# Design review: a nanobody against a Bacillota glutaredoxin

The target is a glutaredoxin from Bacillota, a member of a family of small thiol-disulfide redox proteins. The binder is a 121-residue nanobody (VHH).

Target sequence: MEKLILFTSNKCPECPPIIEKLENEGIEFRNVDISNSISELKEFLKFRDTESYFDKIKEGGYVGVPTLMDEKGNFYNPVNMDDFQQFK

Starting nanobody: QVQLQESGGGLVQPGGSLRLSCAASGRTDNILAMSWFRQAPGKEREFVATAFVGDDSTFYADSVQGRFTVSRDNAKNTVYLQMNSLKPEDTAVYYCAILSFEESGGLRMYWGQGTQVTVSS

The predicted pose of the binder on its target:
């Protein structure tokens, strides 16, 4: 079963509020913390460096966290979302 | 803040070789990865190779696998790109990039100014 993935970092000030909001809304997700292990960093960067969603983010000097990825491979900026009910 | 300075670009014939260097200076103690990207005229900037600071691992775009080698010198905070068997398709501005932690919190990517590589007969 594919799951919703949230890419985060423990160095990312925008990430904790998103994690809390997903949890409060009862949304099931896998947290990939790119600062936690090199394996998690590599998992993120394989998408970040190949997916066009990230092109302008990288050019602006941003890493690209937090980011949601659904089971179909669509990417979302959770900071810009009012709620996450579409993922229940 | 981190500053990146690329060097080593130039004009080379097909089948030739070049070695690019990128030195990072400033606040370099929190670098996670050092990478090369390239941008051909009229195209989007594309990934080439990454050297991960946390181990000796590397990762390459399919188009350069087996021809390009990324390496780094920890003591100098420098990443290298050895480019062999160059093709006209490799013509681009090559950018160095790093992924780093900032002490004020957060993660940033820093970009160099780019160095031109031209592969032409």
């Amino acid at each position: 079963m594919e799951k919703l993935i949230l890419f985060t970092s423990n160095k990312c000030p925008e990430c904790p509020p998103i994690i809390e909001k997903l949890e409060n809304e009862g949304i099931e997700f896998r947290n990939v913390d790119i600062s936690n292990s090199i394996s998690e960093l590599k998992e993120f960067l394989k998408f970040r460096d190949t997916e066009s969603y990230f092109d302008k983010i990288k050019e602006g000097g941003y890493v690209g966290v937090p980011t949601l990825m659904d089971e179909k491979g669509n990417f979302y900026n959770p900071v810009n979302m009012d709620d996450f009910q579409q993922f229940k | 803040q981190v500053q990146l300075q690329e060097s080593g670009g130039g004009l080379v014939q097909p089948g030739g070789s070049l070695r690019l260097s990128c030195a990072a200076s400033g606040r370099t103690d929190n670098i996670l990865a050092m990478s090369w990207f390239r941008q051909a005229p009229g195209k989007e900037r594309e990934f080439v190779a990454t050297a991960f600071v946390g181990d000796d691992s590397t990762f390459y775009a399919d188009s350069v696998q087996g021809r390009f080698t990324v390496s780094r010198d920890n003591a100098k905070n420098t990443v290298y790109l050895q480019m062999n068997s160059l093709k006209p398709e490799d013509t681009a501005v090559y950018y160095c990039a790093i992924l780093s932690f900032e002490e004020s919190g957060g993660l940033r990517m820093y970009w160099g100014q780019g160095t031109q590589v031209t592969v032409s007969s």

Residues are numbered sequentially along each chain, without an antibody numbering scheme. The target's site combines a helical stretch running from I38 to D49, a second from D55 to G60, and loops around K11, I34 and V63. It mixes hydrophobic side chains with many charged ones.

Every structure and binding effect described here is a computed prediction, and nothing has been measured. Each round edits the nanobody and compares the result with the baseline, the best design up to that point.

## Round 1: G106T

G106T, in CDR3, leaves predicted binding essentially unchanged. The glycine makes a backbone-to-backbone hydrogen bond with target K11, whereas threonine only grazes that residue. The hydrogen bond therefore seems dispensable, and the small polar side chain adds nothing evident. The baseline keeps G106.

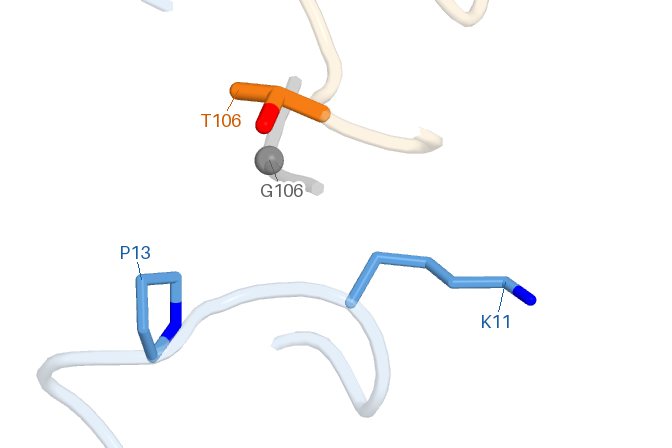
G106T beside target K11 and P13, with the old side chain in gray, the new one in orange and target residues in blue. These views use one predicted model apiece and draw its polar contacts as dashes; some don't hold up in repeat predictions, and the text doesn't count them.

## Round 2: D55S

D55S, in CDR2, brings a large predicted loss. The binder's aspartate rests against target I38 and forms a salt bridge with target K42. With serine, the model finds no reliable way to place the nanobody. Removing the charge that pairs with the lysine is a plausible cause, and the edit is dropped.

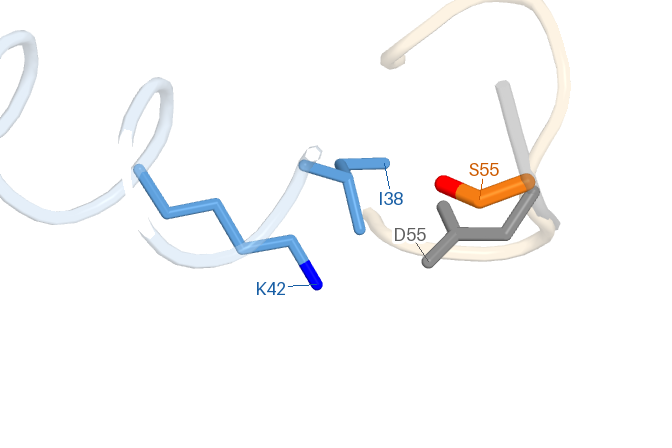
D55S overlaid on the earlier design's pose, with target I38 and K42.

## Round 3: G106I

With G106I, the nanobody is more likely to bind, by the model. The backbone hydrogen bond to target K11 gives way to side-chain contact with target P13, while binder M109 loses its contact with target K58. Isoleucine is larger and more hydrophobic than threonine, which may let it use the nonpolar proline ring where threonine does not. G106I enters the baseline.

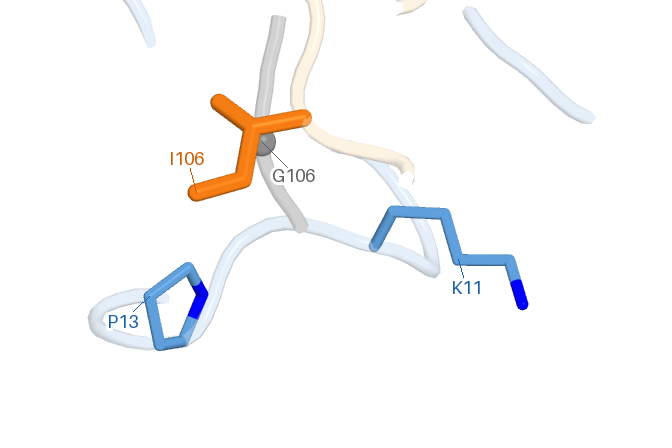
G106I with target K11 and P13.

## Round 4: S57A

Predicted binding is far weaker with S57A. This CDR2 serine hydrogen-bonds to target K42, the same lysine that binder D55 engages. Alanine lacks the hydroxyl, and the complex can no longer be modelled with confidence. The lysine appears to need this neutral partner as well as its charged one, so S57 stays.

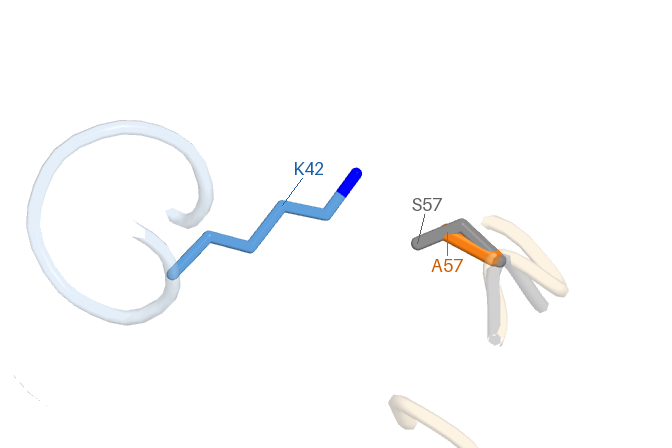
S57A superimposed on the earlier design's pose, next to target K42.

## Round 5: G54K

G54K, also in CDR2, gives a predicted loss. The glycine only brushes target I38, and the lysine makes no lasting target contact. Across the interface, binder I106 leaves target P13 and binder M109 regains target K58. An added positive charge near target K42 could be unfavorable, or the loop may need glycine's flexibility, but the contacts do not settle the cause. The baseline is unchanged.

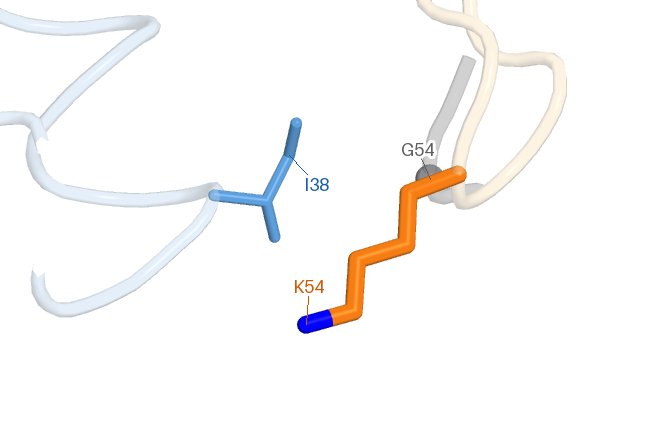
G54K near target I38.

## Round 6: F52I

F52I makes the design much less likely to bind, by the model. The CDR2 phenylalanine spans target I38, L41, K42 and L45, while isoleucine reaches only K42. Binder T50 gains a hydrogen bond to target D49 and binder F59 meets K42, but binder I106 loses target P13. Hydrophobicity alone seems insufficient here, probably because a broad ring is needed to cover this helix face. F52 is retained.

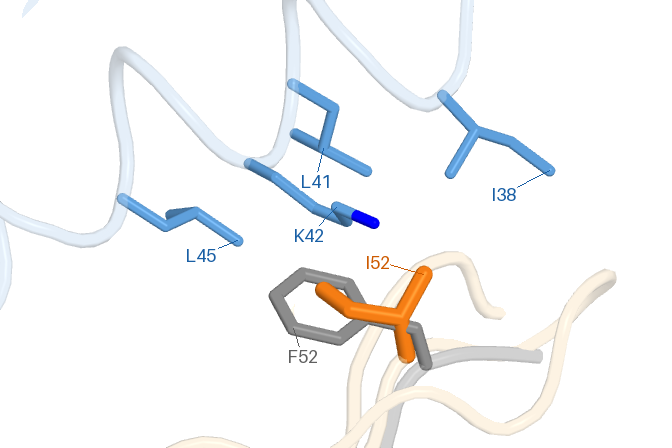
F52I with target I38, L41, K42 and L45.

## Round 7: A33D and G54S

Together, A33D in CDR1 and G54S in CDR2 produce a large predicted loss. In the baseline, A33 has no stable target contact and G54 lies at the edge of target I38. The variant has no dependable binding pose. Aspartate may be costly beside hydrophobic target L45, and serine may constrain the CDR2 loop, but their effects cannot be separated. Neither edit is kept.

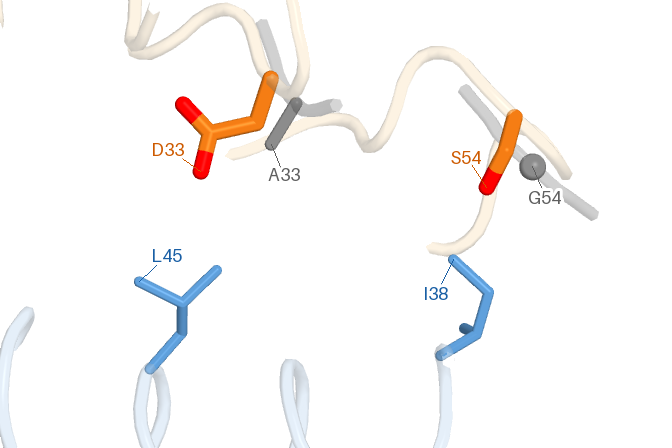
G54S and A33D with target I38 and L45.

## Round 8: A33G

A33G on its own leaves predicted binding much weaker, and the nanobody's placement becomes uncertain. Since the alanine has no persistent target contact, no lost interaction explains this. Its methyl group may fill space near the interface or steady the end of CDR1. The baseline keeps A33.

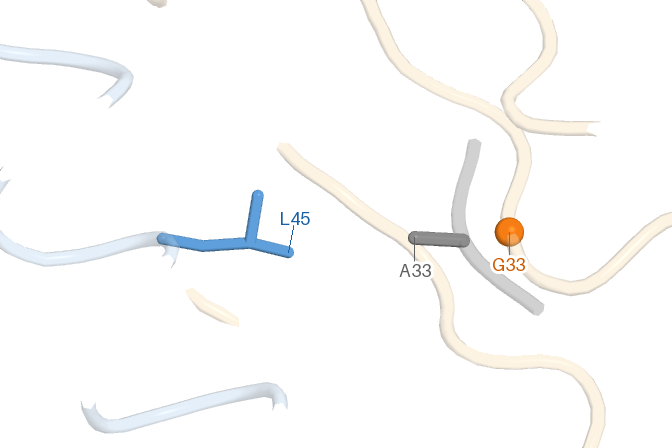
A33G near target L45.

## Round 9: D55T

The result of D55T is a large predicted loss. Threonine has a methyl group that might suit target I38, but it cannot replace the aspartate's salt bridge to target K42, and no convincing pose emerges. Serine and threonine fare alike, which points to the missing carboxylate. The edit is discarded.

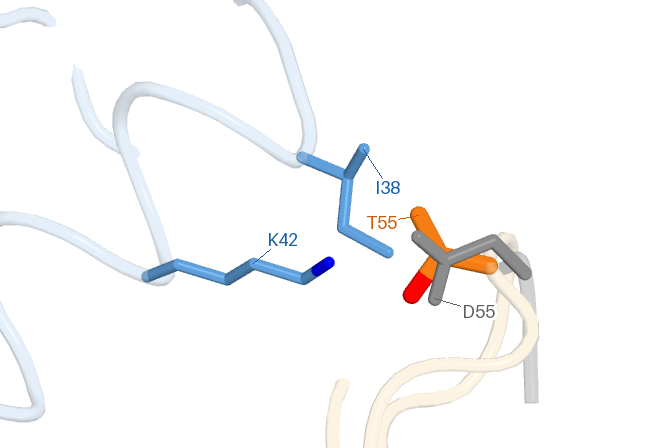
D55T placed on the earlier design's pose, with target I38 and K42.

## Round 10: D55E and S57Y

Combining D55E and S57Y makes binding far less likely, by the model. Both original side chains engage target K42, and with the replacements the model cannot settle on a complex. Glutamate keeps the charge and tyrosine keeps a hydroxyl, but both reach farther. Geometry may therefore matter as much as chemistry, although either edit could be responsible. Both are set aside.

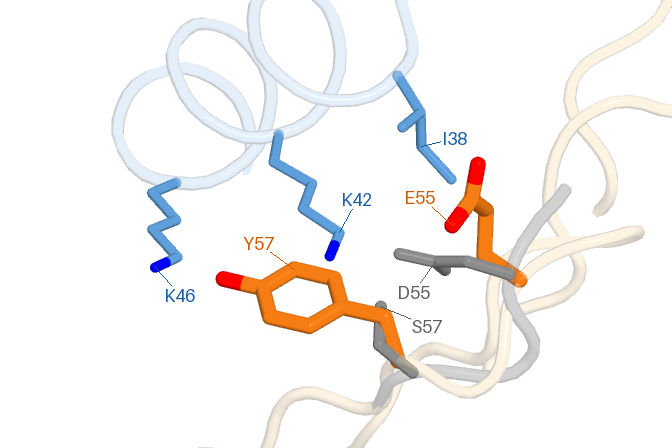
D55E and S57Y overlaid on the earlier design's pose, with target I38, K42 and K46.

## Round 11: A33V

A33V gives a predicted gain. Valine reaches target L45, which alanine does not steadily contact, and binder M109 again lies against target K58. Read alongside the glycine result and the aspartate-containing variant, this suggests that position 33 benefits from modest nonpolar bulk facing the leucine. A33V joins G106I in the baseline.

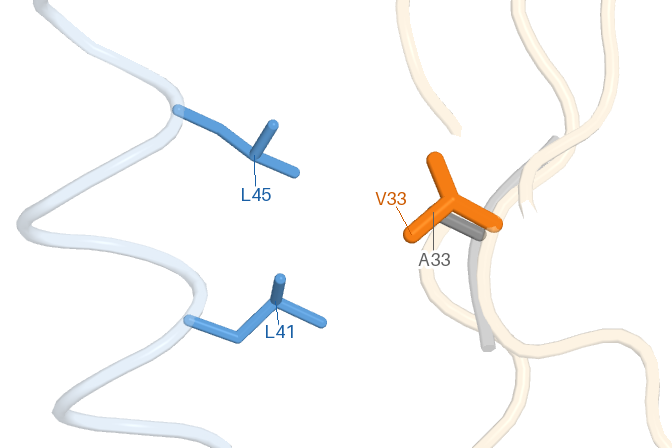
A33V with target L41 and L45.

## Round 12: F101Y and M109Q

Predicted binding is stronger with F101Y and M109Q, both in CDR3. Binder F101 sits against target S35, which the tyrosine only skims. Binder M109 contacts target R48, K58 and G61. Glutamine keeps the contact and backbone hydrogen bond with G61 and adds a hydrogen bond to R48, though contact with K58 is no longer evident.

An amide is a natural partner for arginine, but this round alone cannot assign the gain to either edit. Both are carried forward.

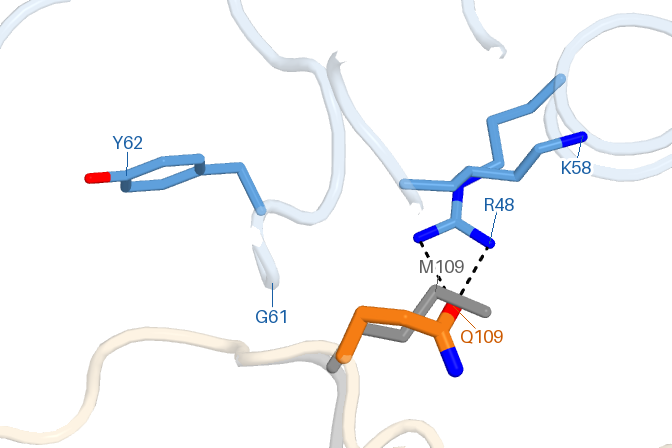
M109Q with target R48, K58, G61 and Y62.

## Round 13: D55P and R108N

D55P with R108N causes a large predicted loss, and the model offers no trustworthy pose. Proline removes the salt bridge to target K42 and restricts the CDR2 backbone. R108, in CDR3, has only marginal contact with target G61 in this baseline. The earlier edits at binder position 55 make proline the likelier cause, but R108N is not tested alone. Neither is adopted.

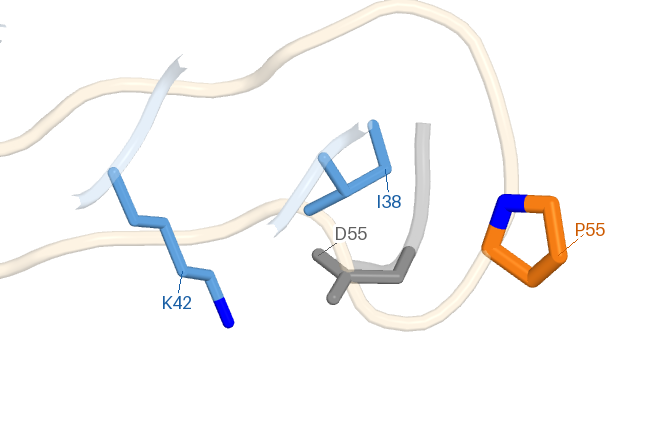
D55P superimposed on the earlier design's pose, with target I38 and K42.

## Round 14: L99I

L99I, in CDR3, makes the nanobody more likely to bind, by the model. Leucine and isoleucine both lie against target L45 and V63, so the contacts do not explain the gain. Branching closer to the backbone may improve the fit or stabilize the base of the loop. The baseline takes on L99I.

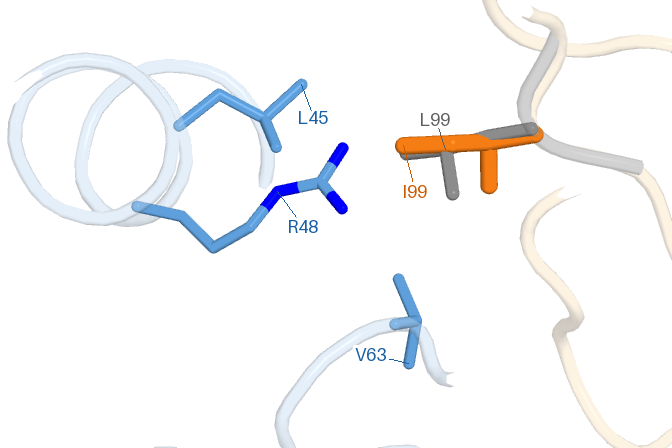
L99I with target L45, R48 and V63.

## Round 15: L107Y

With L107Y, predicted binding is much weaker. The CDR3 leucine nestles against target I34 and V63. Tyrosine keeps V63 but trades I34 for the polar target residues S9 and S35. Binder L32 also loses target L41, and binder I106 loses target P13. The larger ring probably fits poorly and displaces its neighbors, so L107 remains.

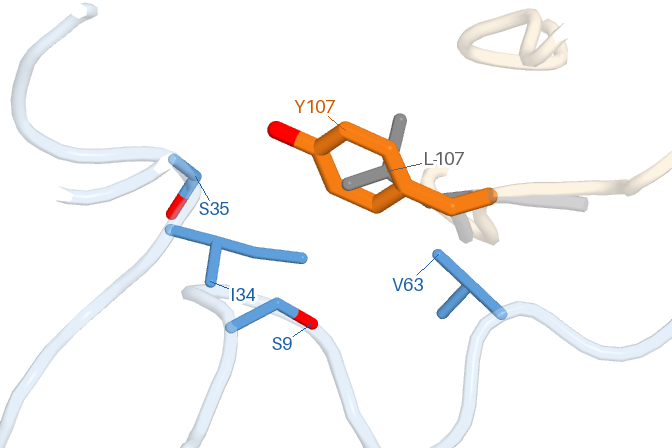
L107Y with target S9, I34, S35 and V63.

## Round 16: Y101F

Reverting with Y101F gives no clear predicted gain or loss. Phenylalanine restores fuller contact with target S35, to no apparent benefit. Since either ring serves about equally well in this background, M109Q is the likely source of the gain in round 12. The baseline keeps Y101.

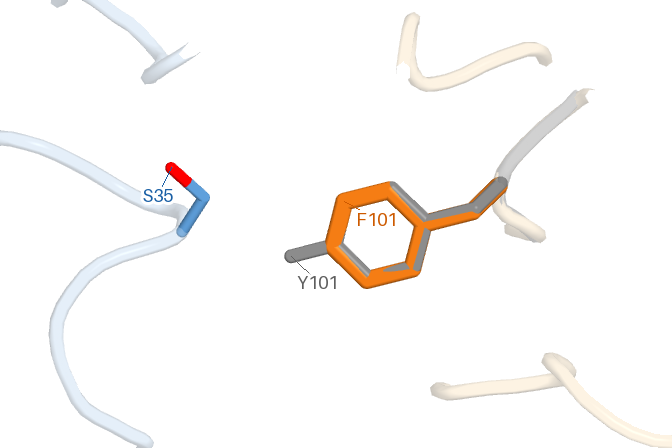
Y101F beside target S35.

## Round 17: L32V and G105Y

L32V in CDR1 and G105Y in CDR3 together give a predicted loss. Leucine contacts target L41, whereas the shorter valine has no steady partner. Tyrosine at 105 leans on target K11, where glycine only grazes N10 and K11, and binder Y101 gains a hydrogen bond to target S35. The lost hydrophobic contact may outweigh these additions, or the loop may prefer glycine. The edits are not separated, and neither is kept.

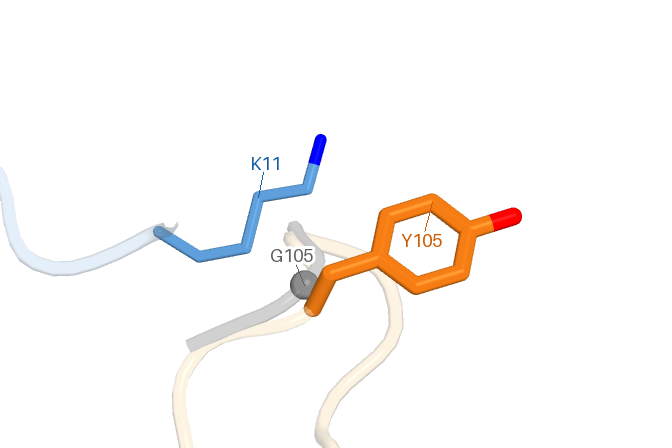
G105Y beside target K11.

## The final design

The best design is the baseline from round 14, carrying A33V, L99I, F101Y, G106I and M109Q. Its predicted binding is far stronger than that of the starting nanobody, and its interface is modelled with confidence.

Final nanobody: QVQLQESGGGLVQPGGSLRLSCAASGRTDNILVMSWFRQAPGKEREFVATAFVGDDSTFYADSVQGRFTVSRDNAKNTVYLQMNSLKPEDTAVYYCAIISYEESGILRQYWGQGTQVTVSS

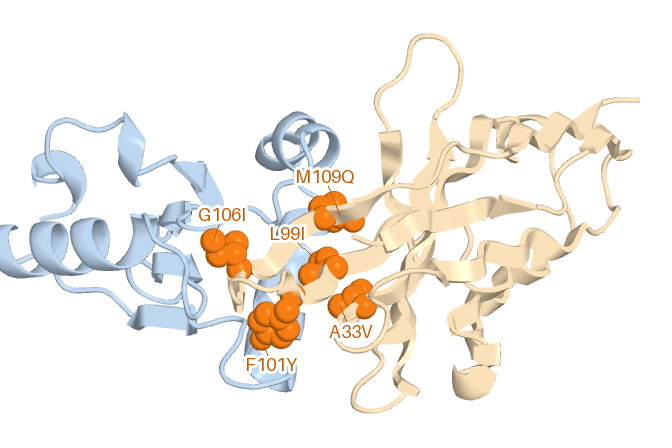
The final complex, with the target in pale blue, the binder in pale orange and the side chains that differ from the start as orange spheres.

## What the predictions favor against this target

On the target's I38, L41 and L45 surface, the predictions favor close hydrophobic coverage. Binder F52 supplies a broad aromatic ring, L32 reaches L41, and V33 and I99 meet L45. In the neighboring target loops, aliphatic side chains do well: binder L107 against I34 and V63, and binder I106 against K11 and P13. Binder position 101 accepts phenylalanine or tyrosine.

Target K42 appears to need short polar partners, a carboxylate at binder position 55 and a hydroxyl at 57. Every variant that alters either shows a large predicted loss. Target R48 seems to favor the amide of binder Q109, while the backbone of target G61 takes hydrogen bonds from binder R108 and Q109.

The binder's framework also contributes, although no round tests it. Binder F37 and F47 lie against target D49, W111 engages target K58, and R45 meets target E59. Binder E44 forms a salt bridge with target K56 but sits near the like charges of target D55 and E59.

The predictions argue against disturbing the partners of target K42, replacing binder F52 with isoleucine, or putting glycine at 33, lysine at 54 or tyrosine at 107. They favor keeping CDR2 intact and refining the fit around it with modest side-chain changes in CDR1 and CDR3.